The target was a DUF4911 domain-containing protein from Desulfonatronum.

Target sequence: MSESNTGRGPRWSSRIYLRVDPGDIAVMKFFLEACDNLAFLSTISPHTAVARLVFAPDQEIEVRRFLHAVALETPWTEVWSCRGNEP

Starting nanobody, numbered sequentially along its chain: QVQLVESGGGLVQAGGSLRLSCAASGSFSSRSVMGWYRQAPGKERELVAAIVYGIFTRYADSVKGRFTISRDNAKNTVYLQMNSLKPEDTAVYYCNFVDFYREGGRRIRDDYWGKGTPVTVSS

Predicted starting complex, target first:
């Protein structure tokens, strides 16, 4: 039940799209799970090696810190991103 | 290649505190995942706390607010500060380190475990 629909349409998560070697996806998922499931990682296109991180908009700073921290272990390149609806 | 030595366990009354230490030696990086698991008699080993790259932490719901994991990267040592202990916390506590490396183009996961340190919390 919604108390108000003004400015409260469907909630959209933030997303970051990454190019990540397919062999590193499981490793990055393990790290995300160890970080209290900070974001959800899934493969979007196997033939283009693109994966997507989905997370709550207020977690973006922590997600970006995570990506910086894991870069040597699971190298990645950001393809593009979009910000979700913040509360 | 990684050796883990736990210390700090023992017998304590409910409401008390203990601090577990786990010193890691051998070749591993600050990028590793370290954590604490526990196993009570007749139960499966469960995660208590994990720390990733010395920055990100995760706790089991049953210990949140009571236990704190920390890591000293210079000493390659992980700590578990356990406060407000309950009889339900009685278990053998194991230090864990997870290392990912490449061998012949493959990603290999190695889990390293300490011998365990018993913790008994009396009521």
């Amino acid at each position: 039940m919604s108390e108000s629909n003004t400015g409260r349409g469907p909630r959209w998560s933030s997303r970051i799209y990454l190019r990540v070697d397919p062999g590193d996806i499981a490793v990055m998922k393990f790290f995300l799970e160890a970080c209290d499931n900070l974001a959800f990682l899934s493969t979007i296109s196997p033939h283009t090696a693109v994966a997507r991180l989905v997370f709550a908009p207020d977690q973006e700073i922590e997600v970006r810190r995570f990506l910086h921290a894991v870069a040597l272990e699971t190298p990645w390149t950001e393809v593009w991103s979009c910000r979700g609806n913040e509360p | 290649q990684v050796q883990l030595v736990e210390s700090g366990g023992g017998l304590v009354q409910a409401g008390g505190s203990l601090r577990l230490s786990c010193a890691a030696s051998g070749s591993f990086s600050s990028r590793s995942v370290m954590g604490w698991y526990r196993q009570a008699p007749g139960k499966e080993r469960e995660l208590v706390a994990a720390i990733v790259y010395g920055i990100f932490t995760r706790y089991a719901d049953s210990v949140k607010g009571r236990f704190t994991i920390s890591r000293d990267n210079a000493k390659n040592t992980v700590y578990l500060q356990m406060n407000s202990l309950k009889p339900e916390d009685t278990a053998v506590y194991y230090c864990n380190f997870v290392d990912f490396y490449r061998e012949g183009g493959r990603r290999i996961r190695d889990d390293y475990w300490g011998k365990g340190t018993p913790v008994t919390v009396s009521s």

All structures and binding effects described here were computed, and experiments might show otherwise.

The first variant put isoleucine in place of the binder's Val33, glutamine in place of Tyr53, asparagine in place of Ile55 and aspartate in place of Phe56. Val33 had touched target Phe30 and Phe31; Tyr53, target Phe31, Ala69 and Val70; and Phe56, target Cys35, Arg65 and Phe66. Ile55 had only grazed Arg65. The combination was predicted to be detrimental, and the starting design remained the template. No reliable binding arrangement emerged. Polar groups probably suited this hydrophobic surface poorly, although no substitution could be blamed individually.

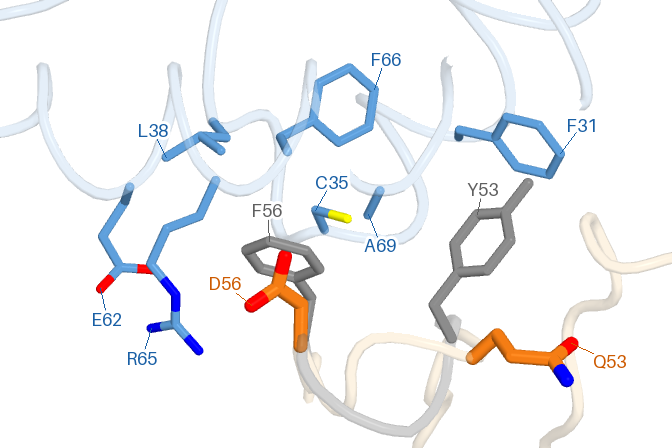
Aspartate at 56 and glutamine at 53, overlaid on the earlier pose near target Phe31, Arg65 and Phe66, with old side chains gray, new ones orange and target residues blue. Each close-up shows one of several predicted models, with close polar atoms joined by dashes; the text goes by what most predictions agree on, which may be fewer bonds.

Lysine was tried in place of binder Arg107, a CDR3 residue that formed salt bridges with target Asp24 and Glu73, hydrogen-bonded to the Glu73 backbone and lay against Val27. The lysine form was expected to grip less tightly. It could not be placed with confidence, which suggested that positive charge alone was insufficient.

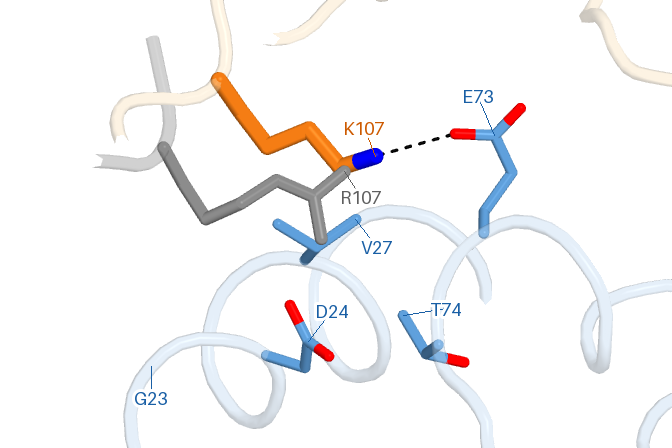
Lysine in place of Arg107, near target Asp24, Val27 and Glu73.

Isoleucine was put in place of binder Tyr53, the CDR2 residue resting on target Phe31, Ala69 and Val70. This substitution was predicted to benefit binding, and the variant became the template. Isoleucine kept all three partners and added Phe66, while binder Val52 reached target Phe31 and binder Ile55 reached Ala69. The smaller, wholly nonpolar side chain may have let the loop settle closer.

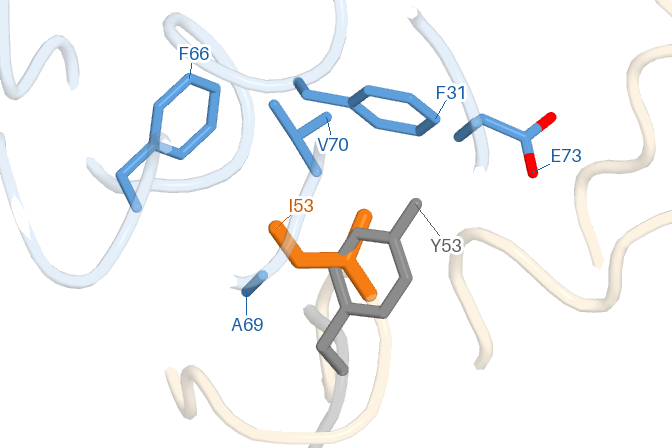
Isoleucine in place of Tyr53, among target Phe31, Phe66, Ala69 and Val70.

The next variant had isoleucine in place of binder Phe100, whose ring met target Val27, Phe30 and Phe31. It was modelled as a weaker binder and dropped. Isoleucine no longer reached Phe31, and binder Ser32 lost that partner too, although binder Arg31 now touched target Glu73. A broad ring apparently covered this aromatic patch better.

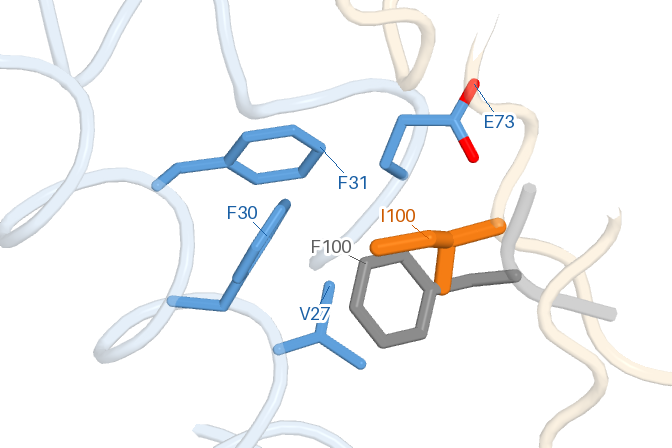
Isoleucine in place of Phe100, near target Val27, Phe30 and Phe31.

Four binder substitutions were then combined: arginine in place of Ser30, glutamine in place of Phe56, isoleucine in place of Arg58 and methionine in place of Phe100. Ser30 had brushed target Glu73, and both phenylalanines had occupied their hydrophobic patches. Arg58 had bonded to the target's Glu33 backbone and formed a salt bridge with Asp36. Predicted binding suffered greatly, and no dependable complex was obtained. Removing two rings and a charge pair together was a plausible cause.

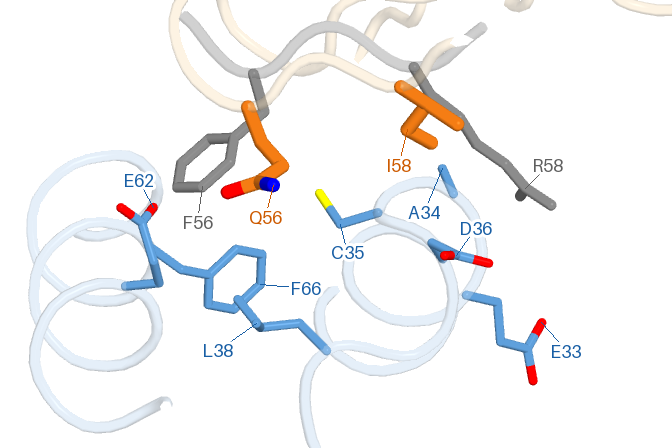
Glutamine at 56 and isoleucine at 58, near target Glu33, Cys35, Asp36 and Phe66.

Methionine was introduced in place of binder Val33, the CDR1 residue against target Phe30 and Phe31. This strengthened predicted binding and was carried forward. Methionine kept Phe30 and exchanged Phe31 for Ala34, while binder Arg31 gained target Leu72 and binder Ser32 left Phe31. A longer, flexible chain may have fitted the helix better, though the contacts alone did not establish why.

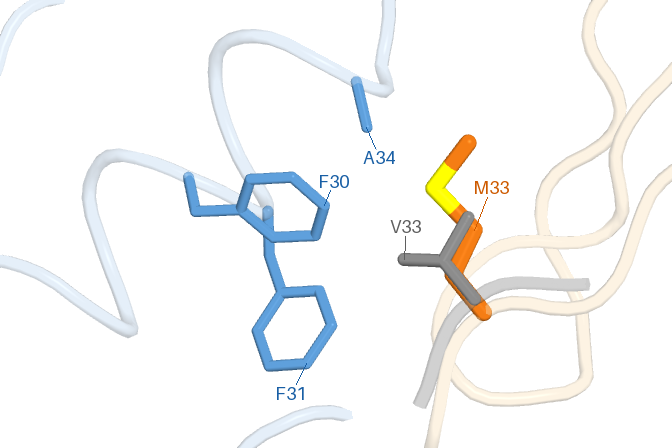
Methionine in place of Val33, beside target Phe30, Phe31 and Ala34.

Threonine in place of binder Arg107 altered the link to target Asp24, Val27 and Glu73. The computed verdict was strongly detrimental. Threonine still touched Val27 and hydrogen-bonded to the target's Gly23 backbone, but both salt bridges disappeared. A short, neutral side chain presumably could not span the two acids, and a new bridge from binder Arg102 to target Asp21 did not compensate.

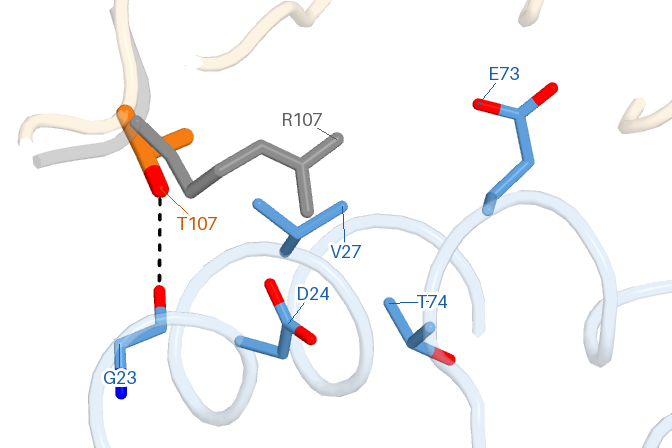
Threonine in place of Arg107, near target Gly23, Asp24, Val27 and Glu73.

Another variant carried isoleucine in place of binder Phe28, glycine in place of Ser32, threonine in place of Ile55 and histidine in place of Asp110. Ser32 had scarcely met target Phe31, Ile55 had rested on Ala69, and the other two lacked lasting contacts. This form was predicted to grip more tightly and became the template.

The Gly32 backbone hydrogen-bonded to target Glu73, and Thr55 to target Arg65, while positions 28 and 110 stayed unengaged. These bonds may have outweighed the contacts lost by binder Arg31, Met33 and Arg109, and the approach of binder Asp99 to the similarly charged Glu73. No single substitution could be credited.

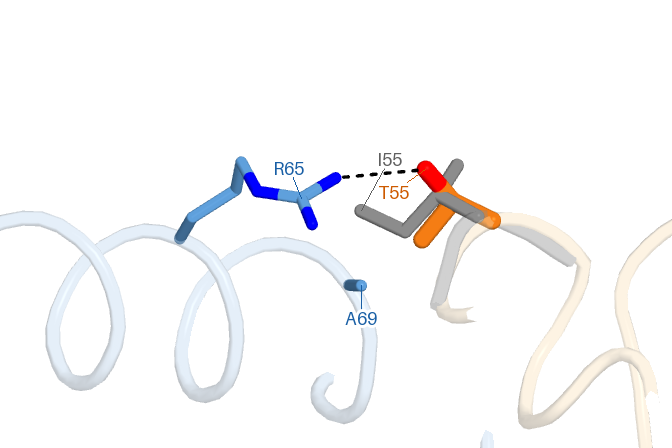
Threonine in place of Ile55, near target Arg65 and Ala69.

Glutamate was tested in place of binder Arg106, which had no persistent target partner. The substitution was predicted to be roughly neutral and was not retained. Glutamate also stayed clear of the target, which probably explained the tolerance of a reversed charge.

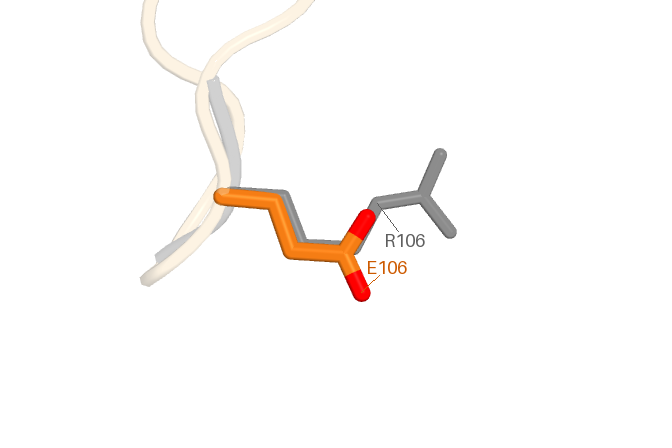
Glutamate in place of Arg106, with no target residue close enough to draw.

Glycine was put in place of binder Arg102, a salt-bridge partner of target Asp24. The variant was expected to bind worse and was set aside. Glycine made no steady contact, and the bond from binder Gly32 to target Glu73 also vanished. The lost charge pair, perhaps with added loop flexibility, was the likely cost.

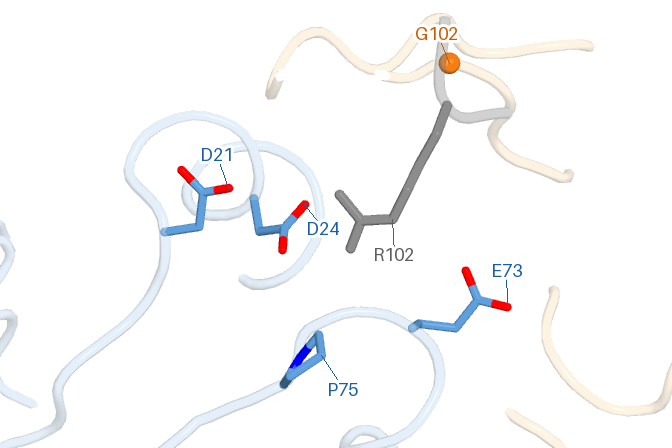
Glycine in place of Arg102, near target Asp21 and Asp24.

Tryptophan was evaluated in place of binder Val98, which lay against target Phe30. It hurt computed binding severely. Despite its size, tryptophan touched only Phe30. Target Glu73 lost its bond to binder Gly32 and paired with binder Arg31 instead, suggesting that the bulky ring had disturbed the fit.

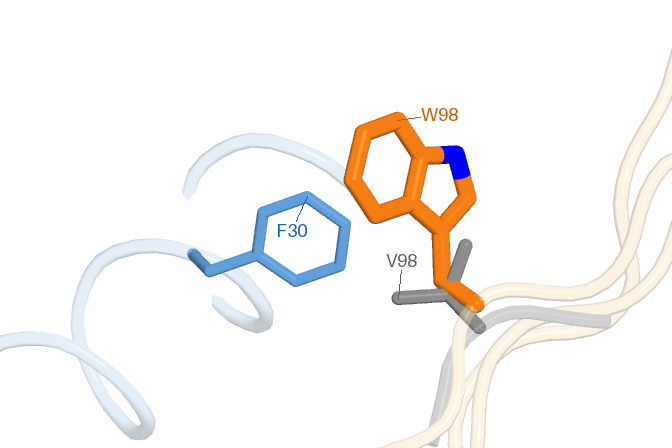
Tryptophan in place of Val98, beside target Phe30.

Lysine was introduced in place of binder Gly32, whose backbone bonded to target Glu73. This weakened predicted binding. Lysine formed a salt bridge with Glu73, and binder Arg31, Met33 and Arg109 regained contacts, but the backbone bond was gone. The close approach allowed by glycine may have been worth more than an exposed charge pair.

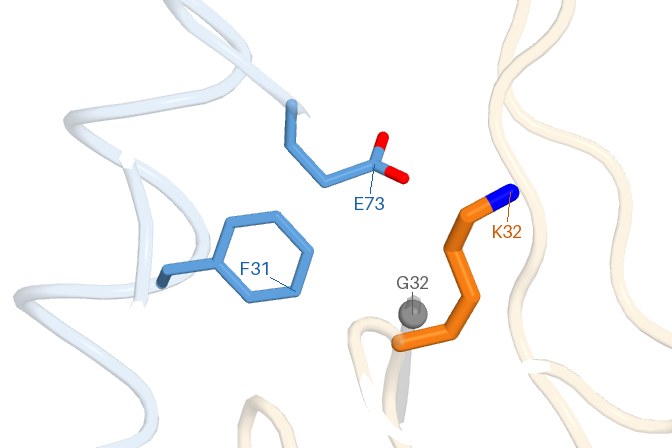
Lysine in place of Gly32, near target Phe31 and Glu73.

Lysine in place of binder Arg107, still the bridge between target Asp24 and Glu73, was tried on the current template. The modelled effect was again detrimental. Lysine kept Asp24, Val27 and the Glu73 backbone but lost the Glu73 salt bridge. Binder Arg58 and Arg102 lost their bridges as well, and Gly32 its hydrogen bond. Arginine's broad guanidinium group seemed better able to serve two acids than lysine's single amine.

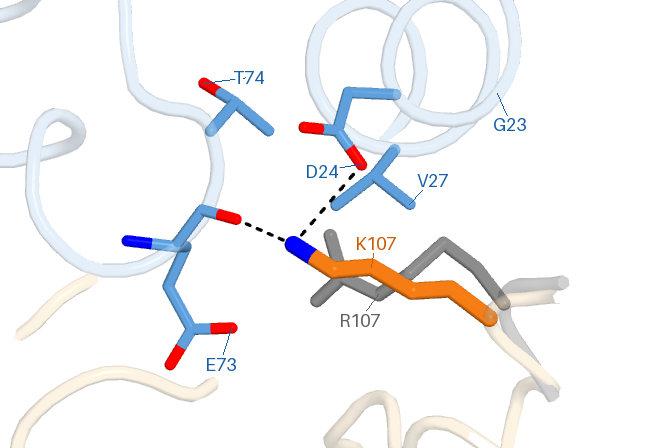
Lysine in place of Arg107, near target Asp24, Val27 and Glu73.

Lysine was also put in place of binder Phe100, the ring on target Val27, Phe30 and Phe31. This form was predicted to grip far less tightly, and no trustworthy pose was found. Forcing a charge onto a nonpolar patch probably compounded the loss of the ring.

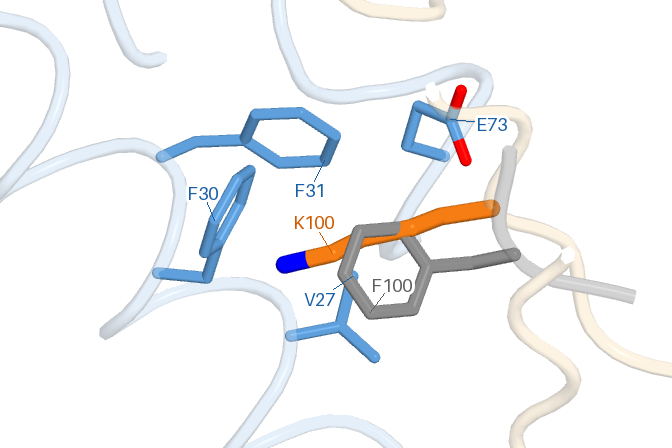
Lysine in place of Phe100, overlaid on the earlier pose near target Val27, Phe30 and Phe31.

Leucine was tried in place of binder Phe56, which contacted target Cys35, Arg65 and Phe66. It was predicted to be detrimental to binding. Leucine traded Cys35 for Ala69, binder Ile53 lost target Phe66, and the hydrogen bonds of binder Gly32 and Thr55 disappeared. The larger, flat ring apparently helped hold its neighbors in position.

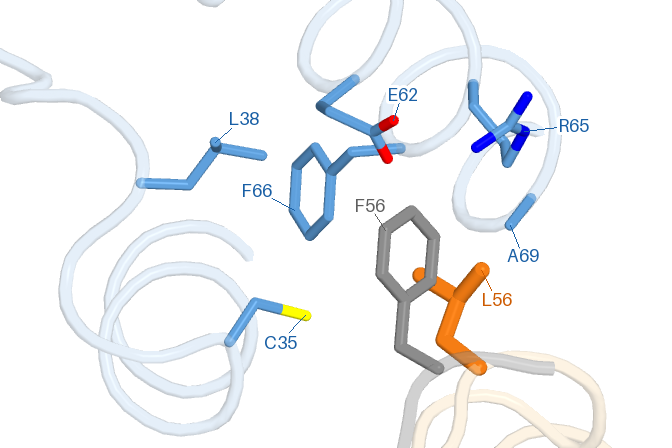
Leucine in place of Phe56, near target Cys35, Arg65, Phe66 and Ala69.

A further variant had phenylalanine in place of binder Ser30, alanine in place of Ile53, glycine in place of Arg58 and histidine in place of Val98. Ser30 had no regular partner, but Ile53 had filled the patch around target Phe66, Arg58 had held Glu33 and Asp36, and Val98 had touched Phe30. The variant was modelled as a much poorer binder and discarded. It yielded no credible complex, plausibly because several supports were altered at once.

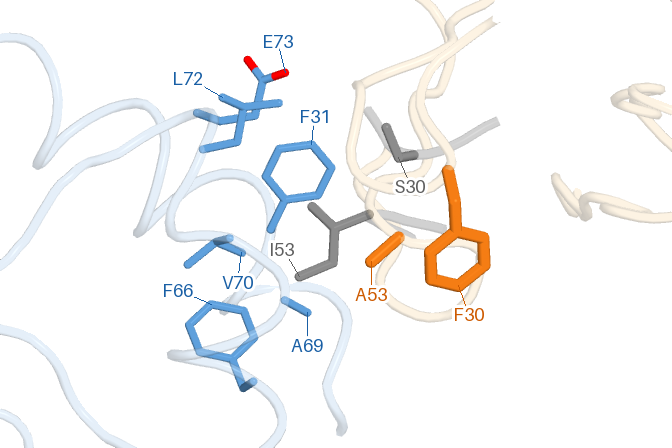
Alanine at 53 and phenylalanine at 30, near target Phe31, Phe66, Val70 and Glu73.

The best design therefore carried Ile28, Gly32, Met33, Ile53, Thr55 and His110. It had a confidently modelled interface and was predicted to bind far better than the starting nanobody.

Final sequence: QVQLVESGGGLVQAGGSLRLSCAASGSISSRGMMGWYRQAPGKERELVAAIVIGTFTRYADSVKGRFTISRDNAKNTVYLQMNSLKPEDTAVYYCNFVDFYREGGRRIRHDYWGKGTPVTVSS

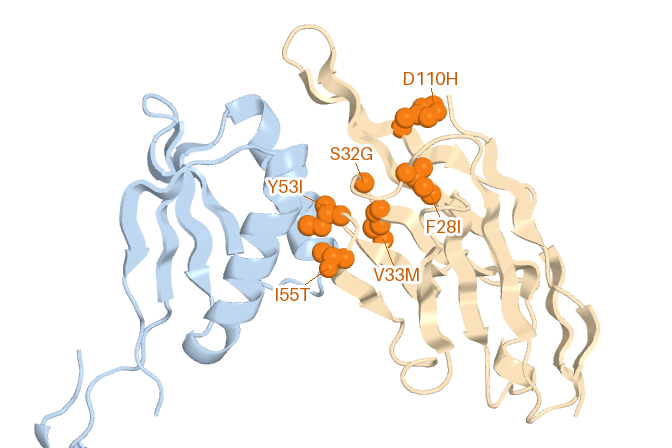
The final complex, with the target pale blue, the binder pale orange and side chains differing from the start shown as orange spheres.

Overall, the predictions favored a hydrophobic center bordered by well-placed polar groups. The target's Val27, Phe30 and Phe31 were best covered by phenylalanine at binder position 100, with methionine at 33 and a compact valine at 98. The neighboring patch around target Phe66 favored isoleucine at 53 and phenylalanine at 56.

At the acidic edge, the predictions favored arginine at binder positions 107 and 102, facing target Asp24 and, for 107, Glu73. Arg58 engaged target Glu33 and Asp36 but was never changed alone. Glycine at 32 was preferred to lysine, while threonine at 55 was supported only as part of a group. The changes to avoid were smaller or charged replacements for the two central phenylalanines, bulk at 98, and loss of the arginine bridges, even to lysine at 107.